Scientist: The target is the cAMP-binding protein from Rhizobiaceae, with this sequence: MSDLFLDHFMDLSTGKATVAAGQHIFNQGDAITRLYLMRAGTIHLVRHQADGNVAVLQRALPGMVLAEASVFSSRYHCDAVAVTNSAALIVPVNSVRRLLRRDHAFAGTWASYLSYQLQQARKRAEIASLKTVAARLNAWLAWNDGLLPSKGEWKNLADEIGVSAEALYRELAKRGKSFSHKTS

The starting minibinder is: MSKKKKGKKTKEEIEELEELIENLEEDLKDFKEDVKESIKIIKDRIKELEKDKDGKNDKKVFKELKELLKELLKEFKNFIKYLEKEIKR

In silico complex, binder last:
Amino acid sequence: MSDLFLDHFMDLSTGKATVAAGQHIFNQGDAITRLYLMRAGTIHLVRHQADGNVAVLQRALPGMVLAEASVFSSRYHCDAVAVTNSAALIVPVNSVRRLLRRDHAFAGTWASYLSYQLQQARKRAEIASLKTVAARLNAWLAWNDGLLPSKGEWKNLADEIGVSAEALYRELAKRGKSFSHKTS
Amino acid sequence: MSKKKKGKKTKEEIEELEELIENLEEDLKDFKEDVKESIKIIKDRIKELEKDKDGKNDKKVFKELKELLKELLKEFKNFIKYLEKEIKR
């Protein structure tokens, strides 16, 4: 029962995409033909706002669907930008639309996926309300089963908990030095 | 054209889709309230941070989360609208 949503999405996959860091998978305004299931790396969905600011609406990690409601729109509302070298499974949007019409259990799991994304956003706000980098990192680790991501993903972690990359790196180095200096 | 494409969906298929839509609309009510509460908390936090010059990075995070919550609500509404259109097809 655990990941029926992801199982269906994988079954609909027709191929793979690889994207170098800094490159776009799609751009705001492009016609929607594909959704993506992340397999490796990190991709951000960013929206350019009318006031010139850039909002990061999704930080897609392996196991996440790179989509906001693109299924039901004609054009992407965001740029999708690789932060690190990334790989994803390609899923035709029309295949997802057809499955949603014909499989009501899948439509229910799609709704649950959107609710899950809401809960993730609320958790990020909770973490960002904590006063120190250490407190935010501890809360994030507790939320993620104590698992620190690889160094290539630390910029994403800093963004997620609302601290500068430099502040996060200092905190992590402090923890690593205290631990690693016990032997050569 | 005397006969339309009305026979593509069975009565049972239409009833199942209508039941799904009703359930999703109930979920949407809860989702709307959760988003509204979350946005209120975020707006209050942004206002608090505007009184503190050191809160610039925190304000950016909260503003991004507010936009994300609005998009998630829009996605849920659009999903329901899509299913409603399929009943009419």

All structures and binding outcomes here are computed predictions, not measurements.

What happens in the first candidate, with Phe62Leu, Glu64Ala, Glu71Asn and Phe79Leu?

Colleague: All lie in the binder's second helix. Phe62 rests on the target's Ala125, Ala128 and Ser129, Glu64 meets Ala55 and Val56, Glu71 pairs with Arg47, and Phe79 nestles among Phe72, Ala107, Trp110 and Ala111. The candidate comes out far behind in the prediction, with no reliable placement on the target. Losing aromatic bulk and a salt bridge together may be too much, though no single mutation can be blamed.

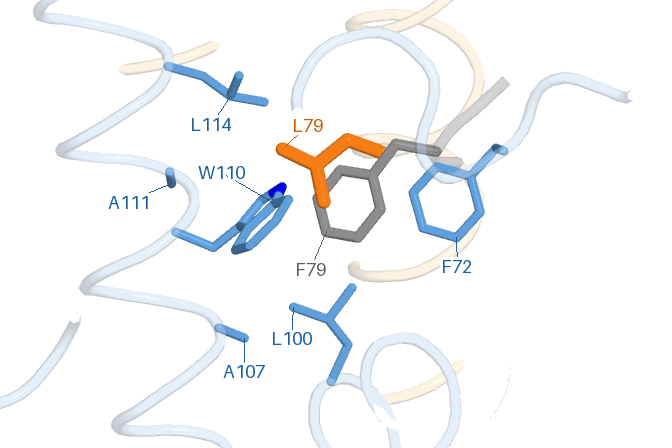
Phe79Leu near the target's Phe72, Ala107 and Trp110, with the old side chain gray, the new one orange and target residues blue. The close-ups each come from a single predicted structure, whose polar contacts are dashed; the text follows the consensus of the predictions, so the two can differ.

Scientist: What about Asp27Asn?

Colleague: Asp27, in the first helix, has no lasting contact with the target. Predicted binding is weaker. Asn27 makes none either, and the binder's Lys60 loses its hydrogen bond to the backbone of the target's Val54. The local contacts don't explain this.

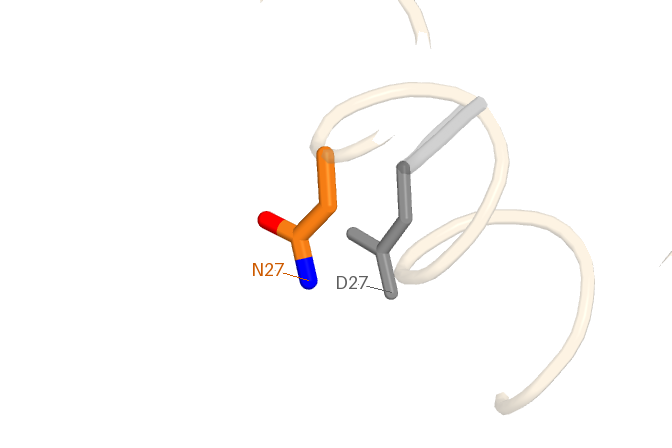
Asp27Asn, with no target residue close enough to draw.

Scientist: And Leu65Tyr, in the second helix?

Colleague: Leu65 lies against the target's Ala121, Arg124 and Ala125. This candidate ranks lower. Tyrosine keeps Ala125 and reaches Ala128 but leaves the other two, so the larger ring may fit less snugly in this setting.

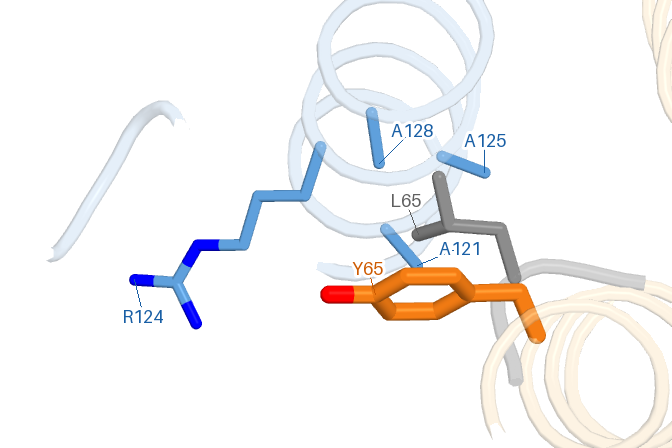
Leu65Tyr beside the target's Ala121, Arg124, Ala125 and Ala128.

Scientist: How does Asp58Gln fare?

Colleague: Asp58, also in the second helix, forms a salt bridge with the target's Arg136. Predicted affinity falls sharply, and no dependable bound arrangement emerges. Neutral glutamine cannot supply that charge pairing, which may help hold the starting design in place.

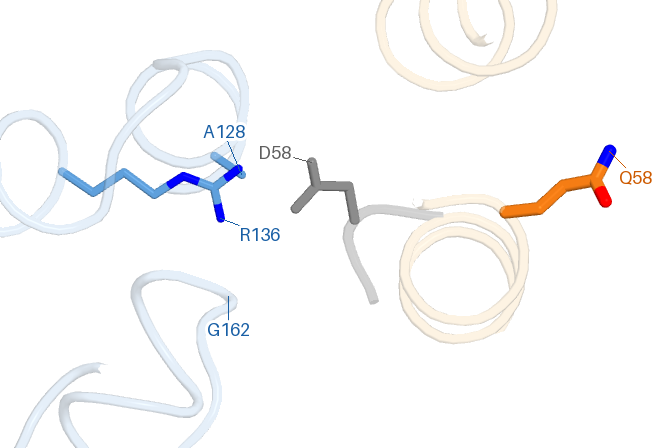
Asp58Gln, overlaid on the earlier design's pose, near the target's Ala128, Arg136 and Gly162.

Scientist: Suppose Ser38Thr and Leu65Tyr come together?

Colleague: Ser38, in the first helix, hydrogen-bonds to the target's Arg122, while Leu65 meets Ala121, Arg124 and Ala125. Predicted binding is much stronger, making this the best design so far. Thr38 touches and hydrogen-bonds to both Arg122 and Glu126, and Tyr65 covers Arg124, Ala125 and Ala128. The binder's Glu75 also gains hydrogen bonds to the backbone of the target's Val71 and Phe72.

Since tyrosine alone ranks lower, threonine makes the difference here, perhaps by keeping a hydroxyl while adding a methyl for packing. Whether it needs the tyrosine is untested.

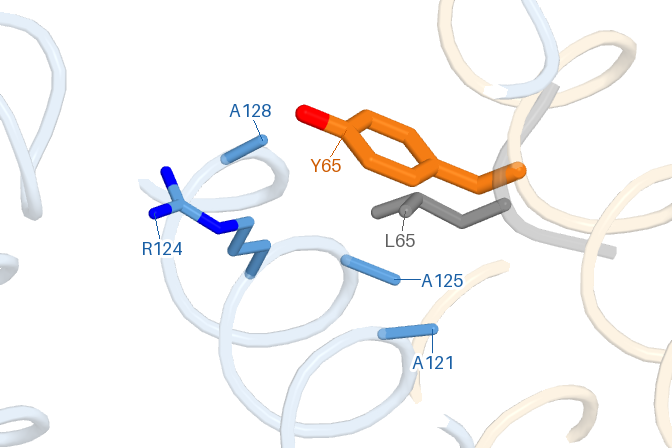
Leu65Tyr with the target's Ala121, Arg124, Ala125 and Ala128.

Scientist: With both carried forward, what does Leu72Ile do?

Colleague: The binder's Leu72 sits midway along the second helix, against the target's Leu118. The candidate ranks far lower. Isoleucine still touches Leu118, although the binder's Thr38 no longer nestles against Glu126. Branching close to the backbone may disturb the helix or its seating, but the contacts hardly explain so large a drop.

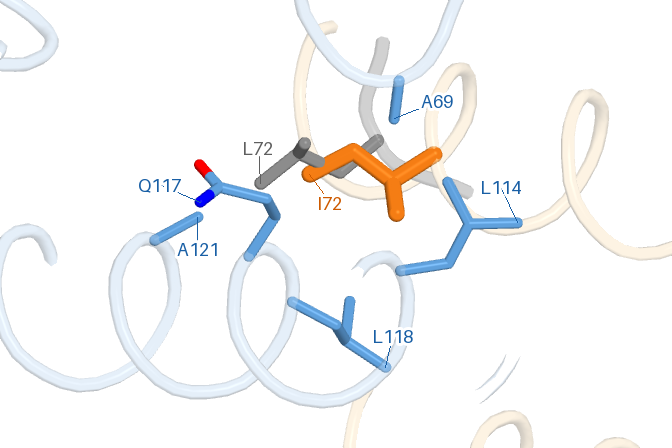
Leu72Ile among the target's Leu114, Gln117, Leu118 and Ala121.

Scientist: What if Tyr65Asp is made?

Colleague: Tyr65 spreads over the target's Arg124, Ala125 and Ala128. This one comes out behind in the prediction. Aspartate forms a salt bridge with Arg124 but gives up the alanines, and the binder's Thr38 loses hold of Glu126. The charge pair apparently cannot replace the nonpolar coverage.

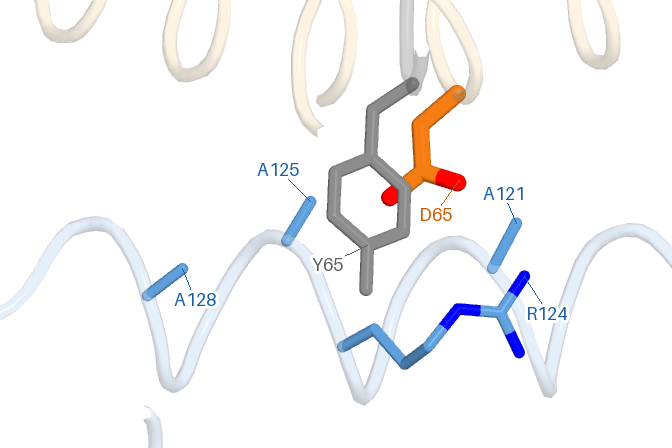
Tyr65Asp near the target's Arg124, Ala125 and Ala128.

Scientist: How about Glu64Phe, Glu71Asp, Leu72Ile and Tyr82Trp?

Colleague: Along the second helix, Glu64 touches the target's Ala55, Glu71 meets Arg47 and His77, and Leu72 meets Leu118. Tyr82 lies against Phe72, Arg97 and Arg101, hydrogen-bonding to the last. Predicted affinity falls a long way. Phe64 adds Leu57, and Asp71 and Ile72 keep the same partners, while Trp82 trades Arg97 for Leu100 and loses the hydrogen bond. Leu72Ile is costly by itself, so the other mutations cannot be judged separately.

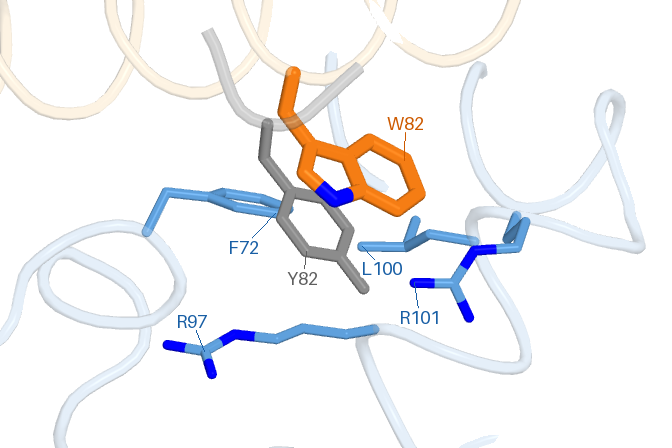
Tyr82Trp beside the target's Phe72, Arg97, Leu100 and Arg101.

Scientist: And Asp52Leu, Glu64Asp, Asn78Asp and Leu83Asn?

Colleague: Asp52 is in a binder loop, with no regular partner. In the second helix, Glu64 touches the target's Ala55, Asn78 touches Phe72, and Leu83 grazes Leu100. The candidate ranks much lower, and its position on the target is uncertain. Aspartate and asparagine tend to support helices poorly and suit nonpolar neighbours badly, which could contribute, but the individual effects are unresolved.

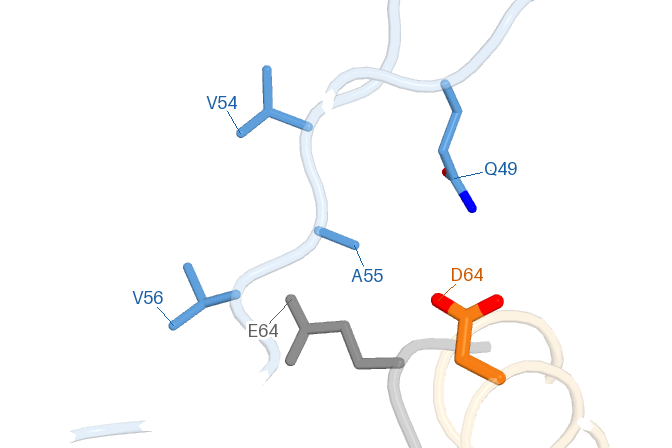
Glu64Asp near the target's Gln49, Val54, Ala55 and Val56.

Scientist: What comes of Leu20His with Arg45Leu?

Colleague: Both are in the first helix, where Leu20 brushes the target's His104 and Ala107, and Arg45 leans on Ser129. Predicted binding is far weaker, without a trustworthy docking arrangement. A nonpolar position becomes more polar and a charged one becomes greasy, and either could be responsible.

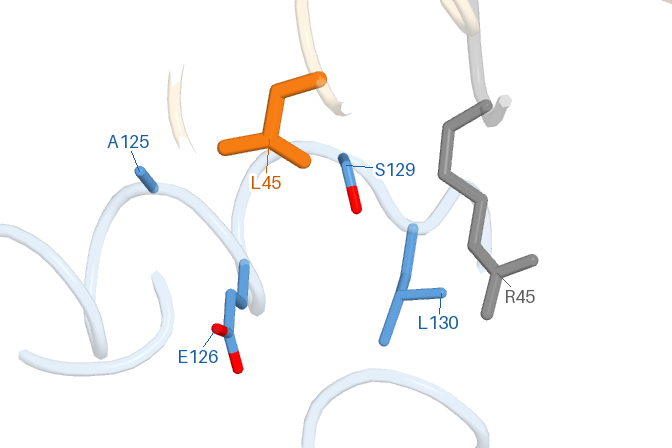
Arg45Leu, overlaid on the earlier design's pose, near the target's Glu126, Ser129 and Leu130.

Scientist: What does Lys74Leu change?

Colleague: Lys74, in the second helix, has no persistent target contact. The candidate lands well behind in the prediction. Leucine finds no partner either. Elsewhere the binder gains some nonpolar contacts, but its Thr38 and the backbone of its Asp34 lose hydrogen bonds to the target's Arg122. The effect looks indirect, and its cause is unclear.

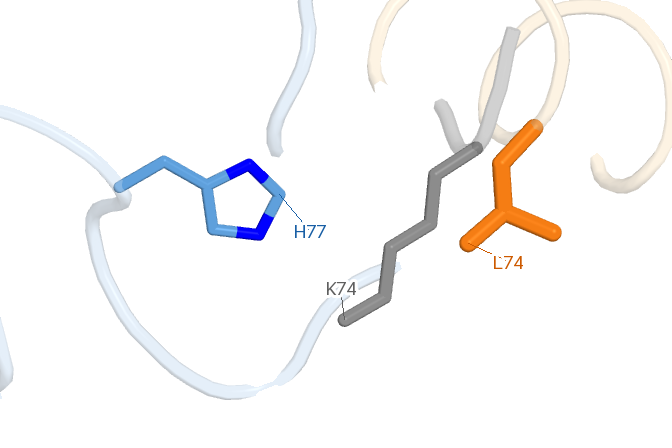
Lys74Leu near the target's His77.

Scientist: How do Glu16Arg and Phe79Asp do together?

Colleague: Glu16, in the first helix, only skims the target's His104. Phe79 fills a hydrophobic site made of Phe72, Leu100, Ala107, Trp110 and Ala111. Predicted affinity drops steeply. The binder shifts, Arg16 has no stable partner, and Asp79 touches only Phe72 and Leu114. Putting a small, charged group in place of that ring is the likelier cause, although it is not tested alone.

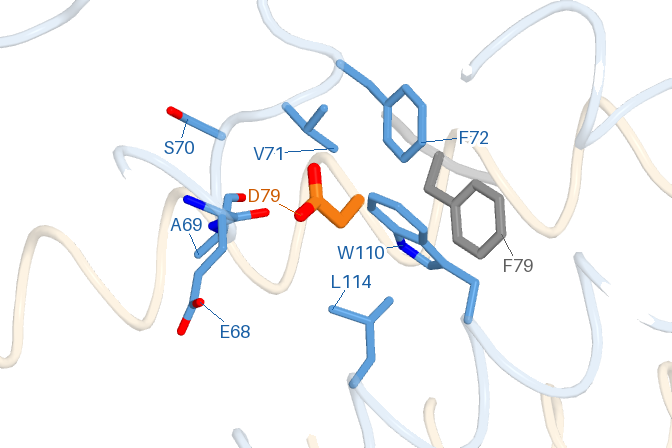
Phe79Asp with the target's Val71, Phe72, Trp110 and Leu114.

Scientist: What about Phe31Glu?

Colleague: Phe31, in the first helix, rests against the target's Ser115 and Leu118. This candidate comes out ahead in the prediction and becomes the best design so far. Glutamate keeps the Leu118 contact and hydrogen-bonds to Ser115, while the binder's Leu24 gains contact with Ala111. This partly polar patch seems to suit a side chain with a nonpolar stem and a polar tip.

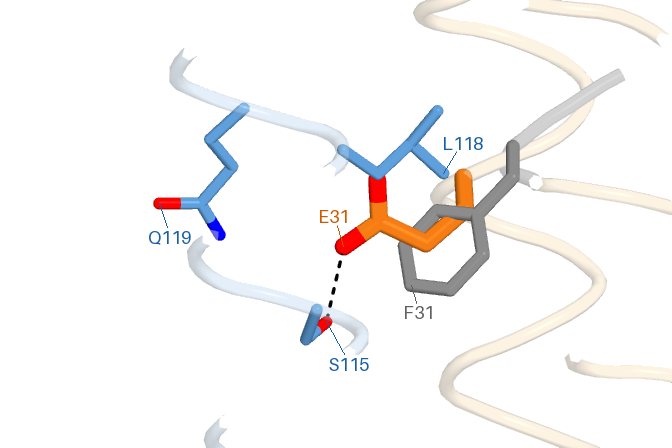
Phe31Glu beside the target's Ser115, Leu118 and Gln119.

Scientist: Keeping Glu31, what happens with Tyr65Arg and Glu71Trp?

Colleague: In this design, Tyr65 touches the target's Leu57, Arg124, Ala125 and Ala128 and hydrogen-bonds to the Val56 backbone. Glu71 forms a salt bridge with Arg47 and a hydrogen bond with His77. The pair ranks far lower. Arg65 keeps the alanines and bonds to the backbone of Arg124, Asp159 and Glu160, but leaves Leu57. Trp71 retains His77 and adds Ala69, yet cannot form the salt bridge. Losing that pairing or the tyrosine ring may outweigh the gains.

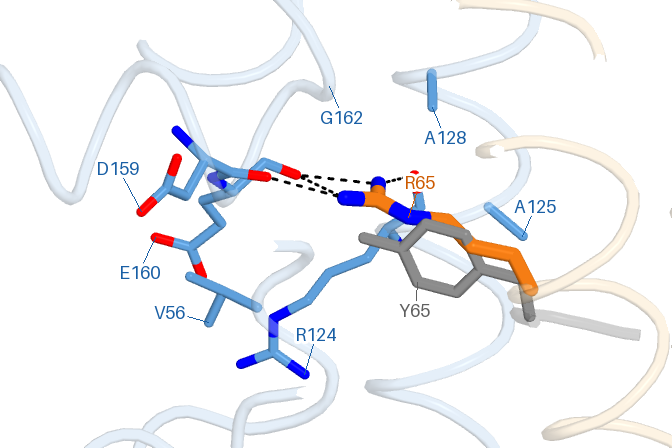
Tyr65Arg among the target's Arg124, Ala125, Ala128, Asp159 and Glu160.

Scientist: And Lys6Leu, Leu24Ile, Val35Ser and Lys60Glu?

Colleague: Lys6 is in a loop without a steady target partner. In the first helix, Leu24 touches the target's Ala111, and Val35 touches Leu118 and Arg122. Lys60, in the second, just reaches Gln49. Predicted binding is stronger, so this becomes the best design so far.

Leu6, Ile24 and Glu60 leave their positions' contacts much as before. Ser35 hydrogen-bonds to the target's Arg122, and the binder's Glu31 gains hydrogen bonds to Gln119 and, through its backbone, Arg122. The binder's Asp34 and Thr38 lose theirs to that arginine. This rearranged polar network may help, but no mutation can be credited alone.

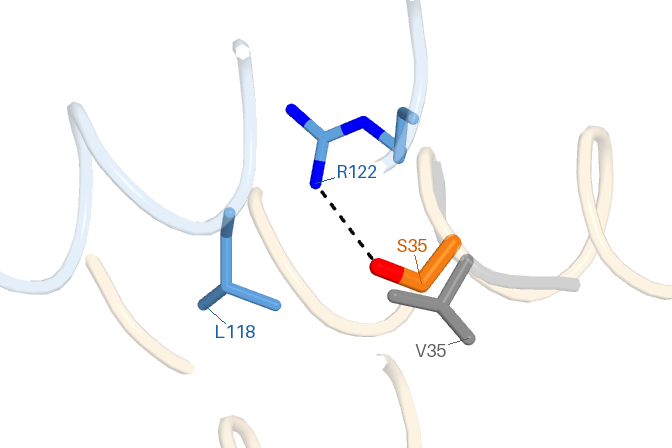
Val35Ser next to the target's Leu118 and Arg122.

Scientist: Which design is best overall?

Colleague: That one, which ranks far above the start and has a confidently predicted interface. It carries Lys6Leu, Leu24Ile, Phe31Glu, Val35Ser, Ser38Thr, Lys60Glu and Leu65Tyr, giving: MSKKKLGKKTKEEIEELEELIENIEEDLKDEKEDSKETIKIIKDRIKELEKDKDGKNDKEVFKEYKELLKELLKEFKNFIKYLEKEIKR

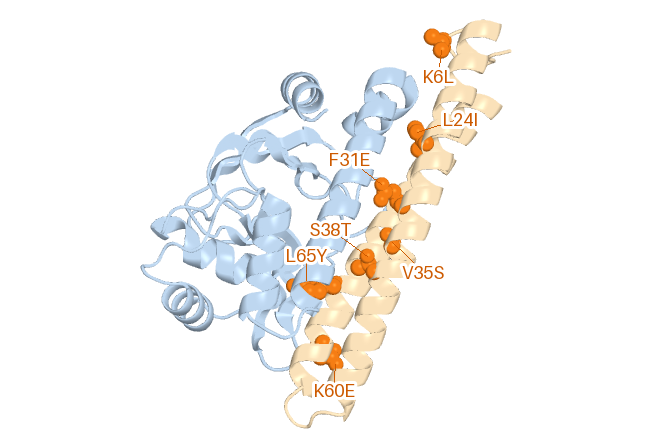
The final complex, with the target pale blue, the binder pale orange and side chains that differ from the start as orange spheres.

Scientist: So what does this target want from a binder?

Colleague: The predictions favor a second helix with large nonpolar side chains. The binder's Phe79 fills the site around the target's Phe72 and Trp110, Leu72 and Phe76 cover Leu118, and Phe62 and Tyr65 lie over the patch around Ala128. Polar groups complete that face: the binder's Glu64 and Glu71 pair with the target's Arg47, Glu75 bonds to the backbone of Val71 and Phe72, and Tyr82 bonds to Arg101.

On the first helix, they favor acidic and small hydroxyl-bearing residues, namely Glu31, Asp34, Ser35 and Thr38, around the target's Arg122 and Glu126.

They disfavor isoleucine at binder position 72, aspartate at 65 and, in the starting design, glutamine at 58. Replacing Phe79 or Glu71 also looks risky, though that evidence comes only from combined mutations. Even positions without target contacts deserve care, since Asp27Asn and Lys74Leu both weaken predicted binding.